A tryptophan sat among the small alanines and glycines of a target helix, with leucines nearby and arginines and lysines around them. This site belonged to a DUF222 domain-containing protein from Actinomycetota, possibly represented here by a single domain. All structures and binding outcomes below were computed, not measured.

Target sequence: MLLAIYLNDHLAGATVGRELSRRAAATNRDTTYGSFLDDLARDVQEDRESLLAIMRALDVRVDRLKVAGGWGAEKLGRLKLNGRLRGYSPLSRVVELEALALGVRGKLAMWRSLEMLEPQRPQLADARLSDLAARAERQLTGLEEQRLRAVAEAFG

Starting 92-residue minibinder: MLSSSEESEIFFLLGLLGIYLLIVKAVVSLIDNNGEDFDIDDVASSISSVLTSLGIDDDIIEEFLDDFKDFLEELLEEEIEEEEFEEEEEDR

A model of the two together, with the target as the first chain:
Amino acid sequence: MLLAIYLNDHLAGATVGRELSRRAAATNRDTTYGSFLDDLARDVQEDRESLLAIMRALDVRVDRLKVAGGWGAEKLGRLKLNGRLRGYSPLSRVVELEALALGVRGKLAMWRSLEMLEPQRPQLADARLSDLAARAERQLTGLEEQRLRAVAEAFG
Amino acid sequence: MLSSSEESEIFFLLGLLGIYLLIVKAVVSLIDNNGEDFDIDDVASSISSVLTSLGIDDDIIEEFLDDFKDFLEELLEEEIEEEEFEEEEEDR
Repeated sequence: MLLAIYLNDHLAGATVGRELSRRAAATNRDTTYGSFLDDLARDVQEDRESLLAIMRALDVRVDRLKVAGGWGAEKLGRLKLNGRLRGYSPLSRVVELEALALGVRGKLAMWRSLEMLEPQRPQLADARLSDLAARAERQLTGLEEQRLRAVAEAFG
Repeated sequence: MLSSSEESEIFFLLGLLGIYLLIVKAVVSLIDNNGEDFDIDDVASSISSVLTSLGIDDDIIEEFLDDFKDFLEELLEEEIEEEEFEEEEEDR
């Protein structure tokens, strides 16, 4: 019961992260950030699929309302920016990279939580949680490099 | 008290809230009835009307509605798959 709540809260966050990473990649495609953000968006999509597979293996049902909440919040946030603001600024990039880093940090915490539970839950054996955690750590390292570059451009 | 710019911003945010509630209503209907009493075209039309009233360009509205319909289809497909594999609380 409590684990189902925990995983569904993270799935909602992963849905926000998927949509945000797709937007960040699209907006930054023709910049020096583009290659990294394309790779990140692909990885975030794959990591969300890994979470869904884990939830299925643990017999945890998806809370579709929480998922829709995350989806709607990101899409309407994009409409607010596109409908009322003139464009994407160097500050926008800093803020987006920070938001992505916070999301990946939360994802890493979830992978570590599941690693702690793995001895008691053999359904997790196929998830390769140490690989997912290492991947999230690489994502964080890359995000920090990109964020500091964006900081230098926005504030320098 | 409020400037014309602030009133326009409030109107825009209220429109976005209305769309968010329409999305939530559509998802609740999908969950409760597998979409049987739910008309996606009516909800999409309501969302389109709000977006138009907010001054959103038609190309952006079309993209949003396509994304919305795709999202609902994904949720419905997952619900059908769960029903096909449902074992009524069996040991599986």

The binder laid its first and third helices against the target, with its F68 and F71 on that tryptophan, target W71. Each design was built from, and compared with, the best so far, called the incumbent.

The first design, F64V, shortened a phenylalanine in the binder's third helix that rested on target K75, L76 and L79. Against the incumbent, the predicted advantage lay with the incumbent. The variant could not be placed reliably on the target. Valine, short and branched near the backbone, may have lacked the reach or helical preference needed here.

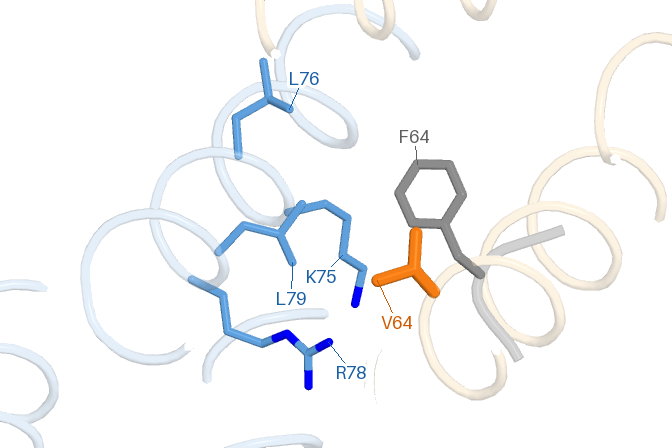
F64V beside target K75, L76, R78 and L79, with the old side chain gray, the new one orange and the target's residues blue. Dashes in these pictures mark polar contacts in a single prediction; only those that persist from model to model count as bonds in the text.

E74A and E82R replaced two third-helix glutamates, one grazing target R18 and the other forming a salt bridge with target R64. Binding was modelled for the pair, which hurt it. No dependable binding arrangement emerged. Removing negative charge and adding positive charge opposite arginines was a plausible cause, though neither substitution was tested alone.

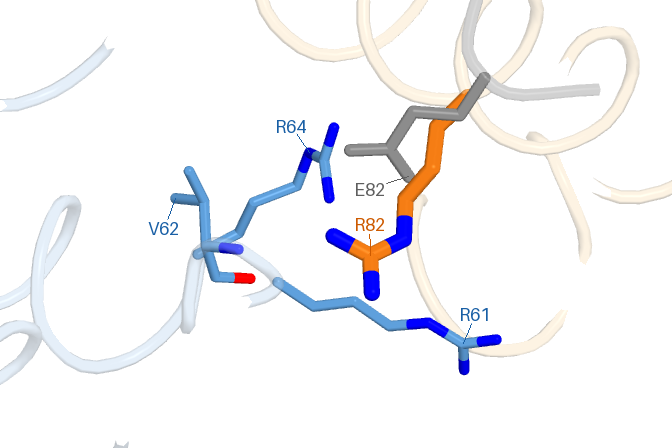
E82R, laid onto the earlier design's pose, near target R61, V62 and R64.

V28E and I60D put acids in place of a first-helix valine skimming target L65 and a third-helix isoleucine skimming target L79. In short, better binding was predicted, and the pair entered the incumbent. E28 still brushed L65, while D60 had no consistent partner. Elsewhere, binder E79 and E82 gained salt bridges with target R61, and binder F12 left target R84. The added negative charge may have suited this basic surface, but the new residues' own contacts did not explain the gain.

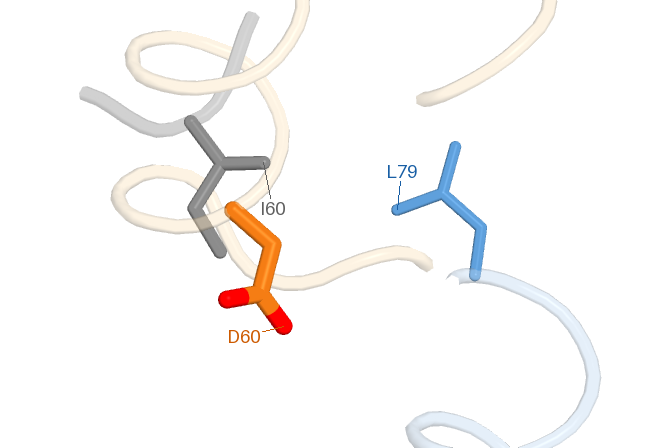
I60D near target L79.

F85Y added a hydroxyl to a third-helix ring with no lasting hold on the target. On examination, it left predicted binding about the same and was not kept. The tyrosine settled against target R56, a contact apparently worth little.

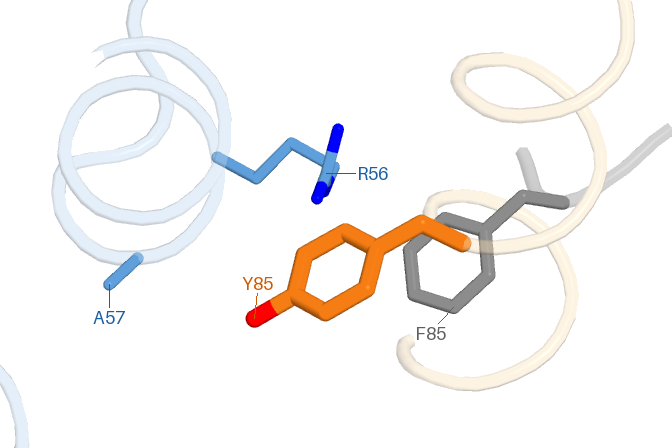
F85Y near target R56 and A57.

Y20Q replaced a first-helix tyrosine lying over target G69, G72 and L76. Between variant and incumbent, the computed advantage went to the variant, which took over. The glutamine stayed against G72 and formed a hydrogen bond to the backbone of G69. Glycines leave a helix backbone exposed, and a slender amide probably used that opening better than a bulky ring.

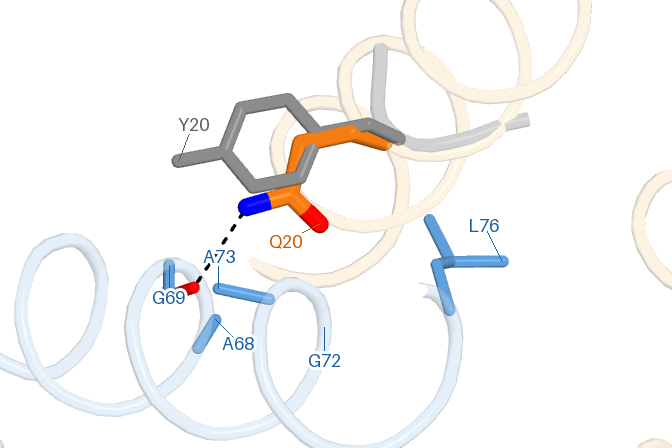
Y20Q beside target A68, G69, G72, A73 and L76.

E86F exchanged a glutamate late in the third helix, paired with target R61, for an aromatic ring. Evaluation predicted that it helped binding, and it was retained. The phenylalanine lay against target D59 and R61 in a loop. Binder E81 gained a salt bridge with target R56, although binder E79 lost its bridge to R61 and binder E89 came near the like-charged D59. Covering the loop may have been worth more than an exposed ion pair, which competes with water.

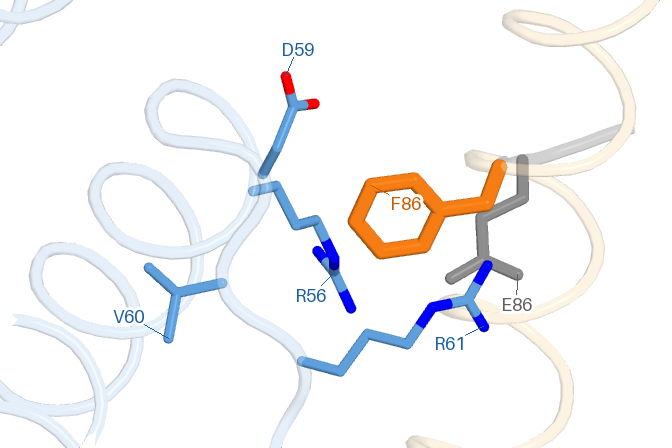
E86F beside target R56, D59, V60 and R61.

L72R placed a charge at a third-helix position that made no regular contact with the target. The verdict was likely worse binding, and the leucine stayed. The arginine found no partner either, but binder V27 lost target L65 and binder E79 lost its salt bridge with target R64. The effect seemed indirect, perhaps through disturbed packing between the binder's helices.

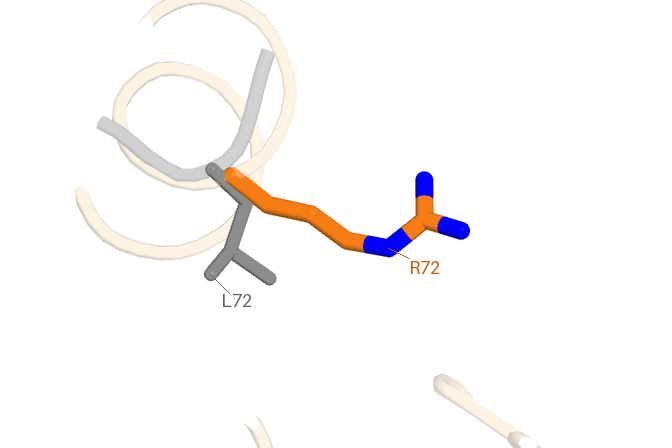
L72R, with no target residue close enough to be drawn.

I23E and E78R came together. Binder I23, in the first helix, rested on target W71. Binder E78, in the third, paired with target R48, lay near target E49 and shared a backbone hydrogen bond with target R64. Taken together, the substitutions severely impaired predicted binding and were dropped. E23 lay against target A68 and W71, while R78 gained a salt bridge with E49 but faced target R48 and R56. A charge on a nonpolar patch and repulsion among arginines were both credible causes, and could not be separated.

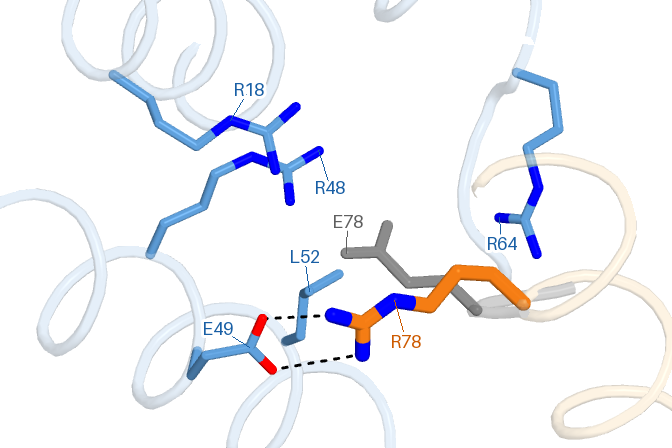
E78R among target R18, R48, E49, L52 and R64.

F85Y was tried again, now that binder F85 itself leaned on target R56. Against the incumbent, the prediction was a tie, so phenylalanine remained. Tyrosine made the same contact, suggesting that the hydroxyl added little, and binder E79 lost its bridge to target R64.

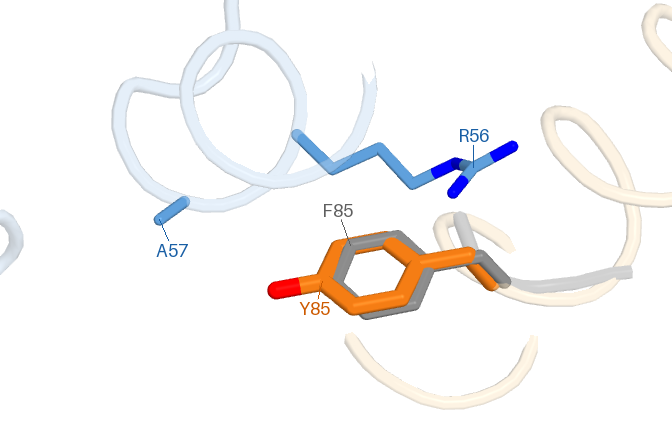
F85Y beside target R56 and A57.

Q20M and F86G altered the glutamine bonded to target G69 and the ring covering target D59 and R61. When binding was computed, the combination hurt it greatly and was discarded. Methionine touched target G72, A73 and L76 but made no hydrogen bond, glycine scarcely reached R61, and binder E81 lost target R56. Either loss could have mattered, as could glycine's tendency to loosen a helix.

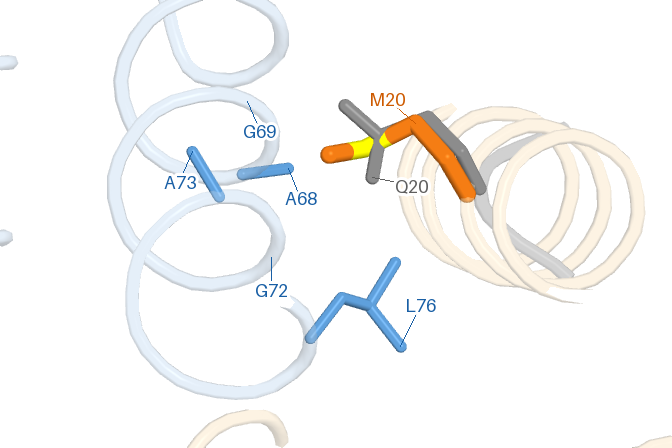
Q20M beside target A68, G69, G72, A73 and L76.

I31D replaced a first-helix isoleucine that lay against target R64. Put briefly, weaker binding was expected, and the incumbent stood. Despite its opposite charge, the aspartate only grazed the arginine and formed no salt bridge. This position seemed better served by nonpolar contact, which an arginine's long stem can accept.

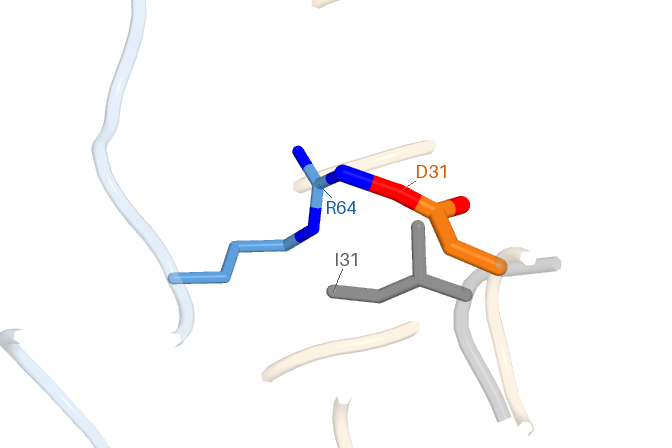
I31D near target R64.

D67E and E79H changed two third-helix acids, the first paired with target R23 and K75, the second with target R64. On inspection, they improved predicted binding, and both were adopted. E67 kept the same salt bridges, H79 only brushed R64, and binder E78 gained a bridge to R64 while moving away from target E49. Glutamate's longer reach or the rearranged charges may have helped, but the credit could not be divided.

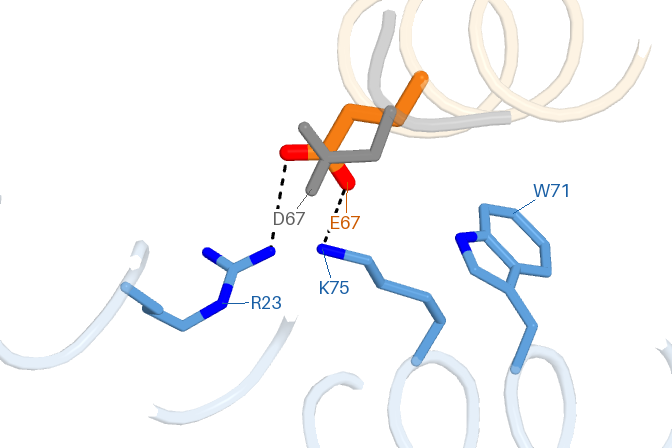
D67E beside target R23, W71 and K75.

F64L and F85Y altered the binder ring spanning target W71, K75, L76 and L79 and the one resting on target R56. The computed comparison with the incumbent was a draw, and neither was kept. Leucine retained only K75, while tyrosine stayed on R56.

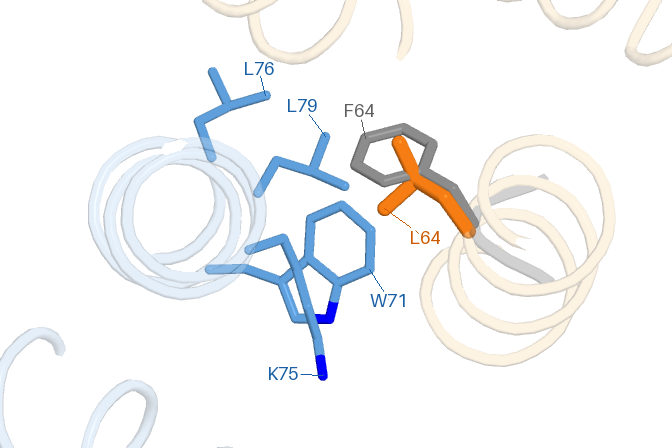
F64L beside target W71, K75, L76 and L79.

F64L was then made alone, removing the same broad aromatic contact. In the prediction it neither helped nor hurt binding, and F64 stayed. Leucine again touched only target K75, so the ring's wider contacts appeared dispensable. Leucine is longer than valine and more comfortable in a helix, which may explain why it was tolerated where valine, in an earlier background, was not.

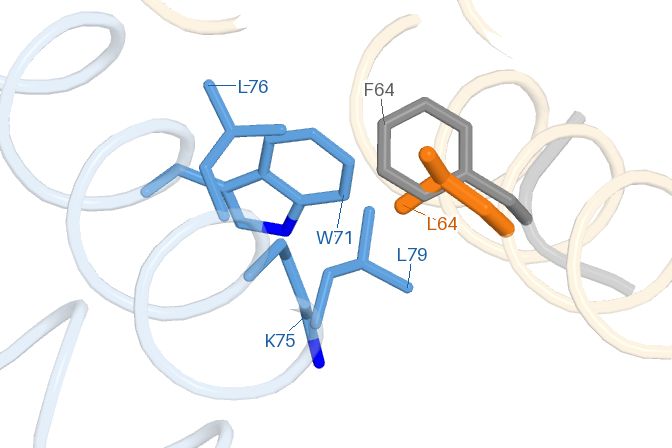
F64L alone, near target W71, K75, L76 and L79.

E28D shortened the first-helix acid that skimmed target L65. The upshot was likely no change in binding, and glutamate was retained. Aspartate sat more closely against L65, but an acid probably had little to gain from a leucine.

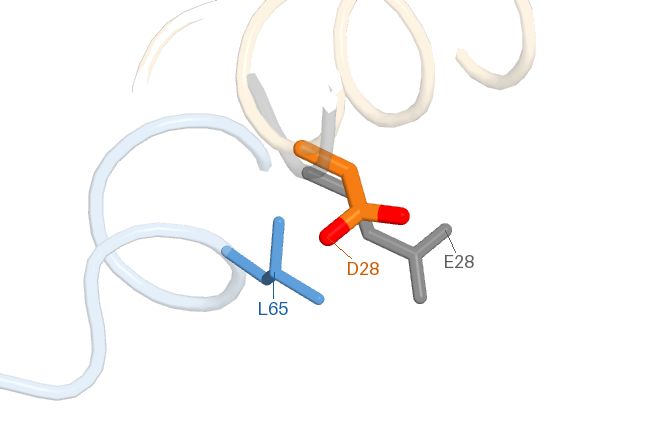
E28D beside target L65.

E83K and E89R reversed two charges near the end of the third helix, one grazing target R61 and the other close to the like-charged target D59. A look at the model showed no real movement in binding, and the incumbent held. K83 had no stable contact. R89 formed a salt bridge with D59 and a hydrogen bond to the backbone of target R56, and binder E90 paired with R61. These exposed contacts may have been worth little, or the substitutions may have offset each other.

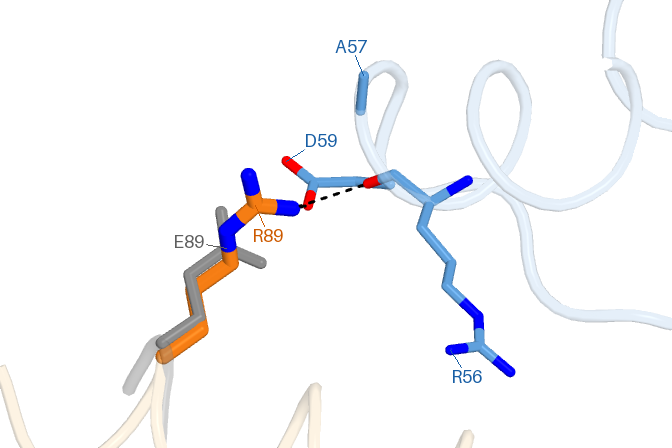
E89R beside target R56, A57 and D59.

The best design overall carried Y20Q, V28E, I60D, D67E, E79H and E86F. It was predicted to bind far better than the start, with a confidently modelled interface.

Final sequence: MLSSSEESEIFFLLGLLGIQLLIVKAVESLIDNNGEDFDIDDVASSISSVLTSLGIDDDDIEEFLDEFKDFLEELLEEHIEEEEFFEEEEDR

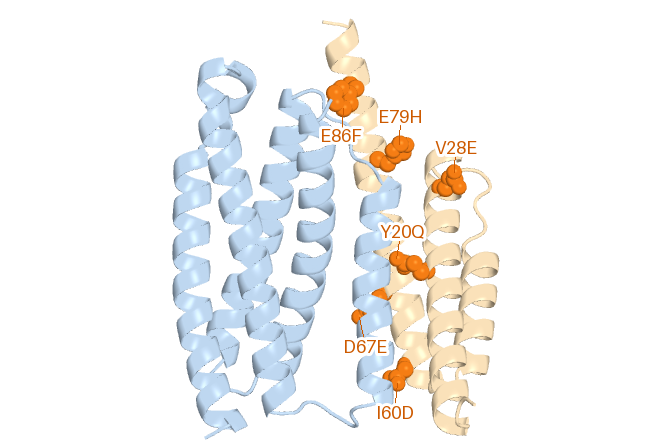
The whole final complex, with the target pale blue, the binder pale orange and side chains that differ from the start as orange spheres.

The predictions favored a nonpolar center bordered by acids. Binder I23, F64, F68 and F71 gathered around target W71, while binder V27, I31 and L75 lay against target R64. Position 64 accepted phenylalanine or leucine. The clearest individual gains came from glutamine at binder position 20, bonded to the backbone of target G69, and phenylalanine at 86, covering the target's D59 to R61 loop. Binder E9, E67, E74, E78, E81 and E82 met the surrounding arginines and lysines, though their separate contributions were not established. Position 85 took either ring tried, and position 28 either acid.

The predictions disfavored valine at binder position 64, aspartate at 31 and arginine at 72. With less certainty, because the substitutions came in pairs, they also argued against arginine at 78 or 82, alanine at 74, an acid at 23, methionine at 20 and glycine at 86.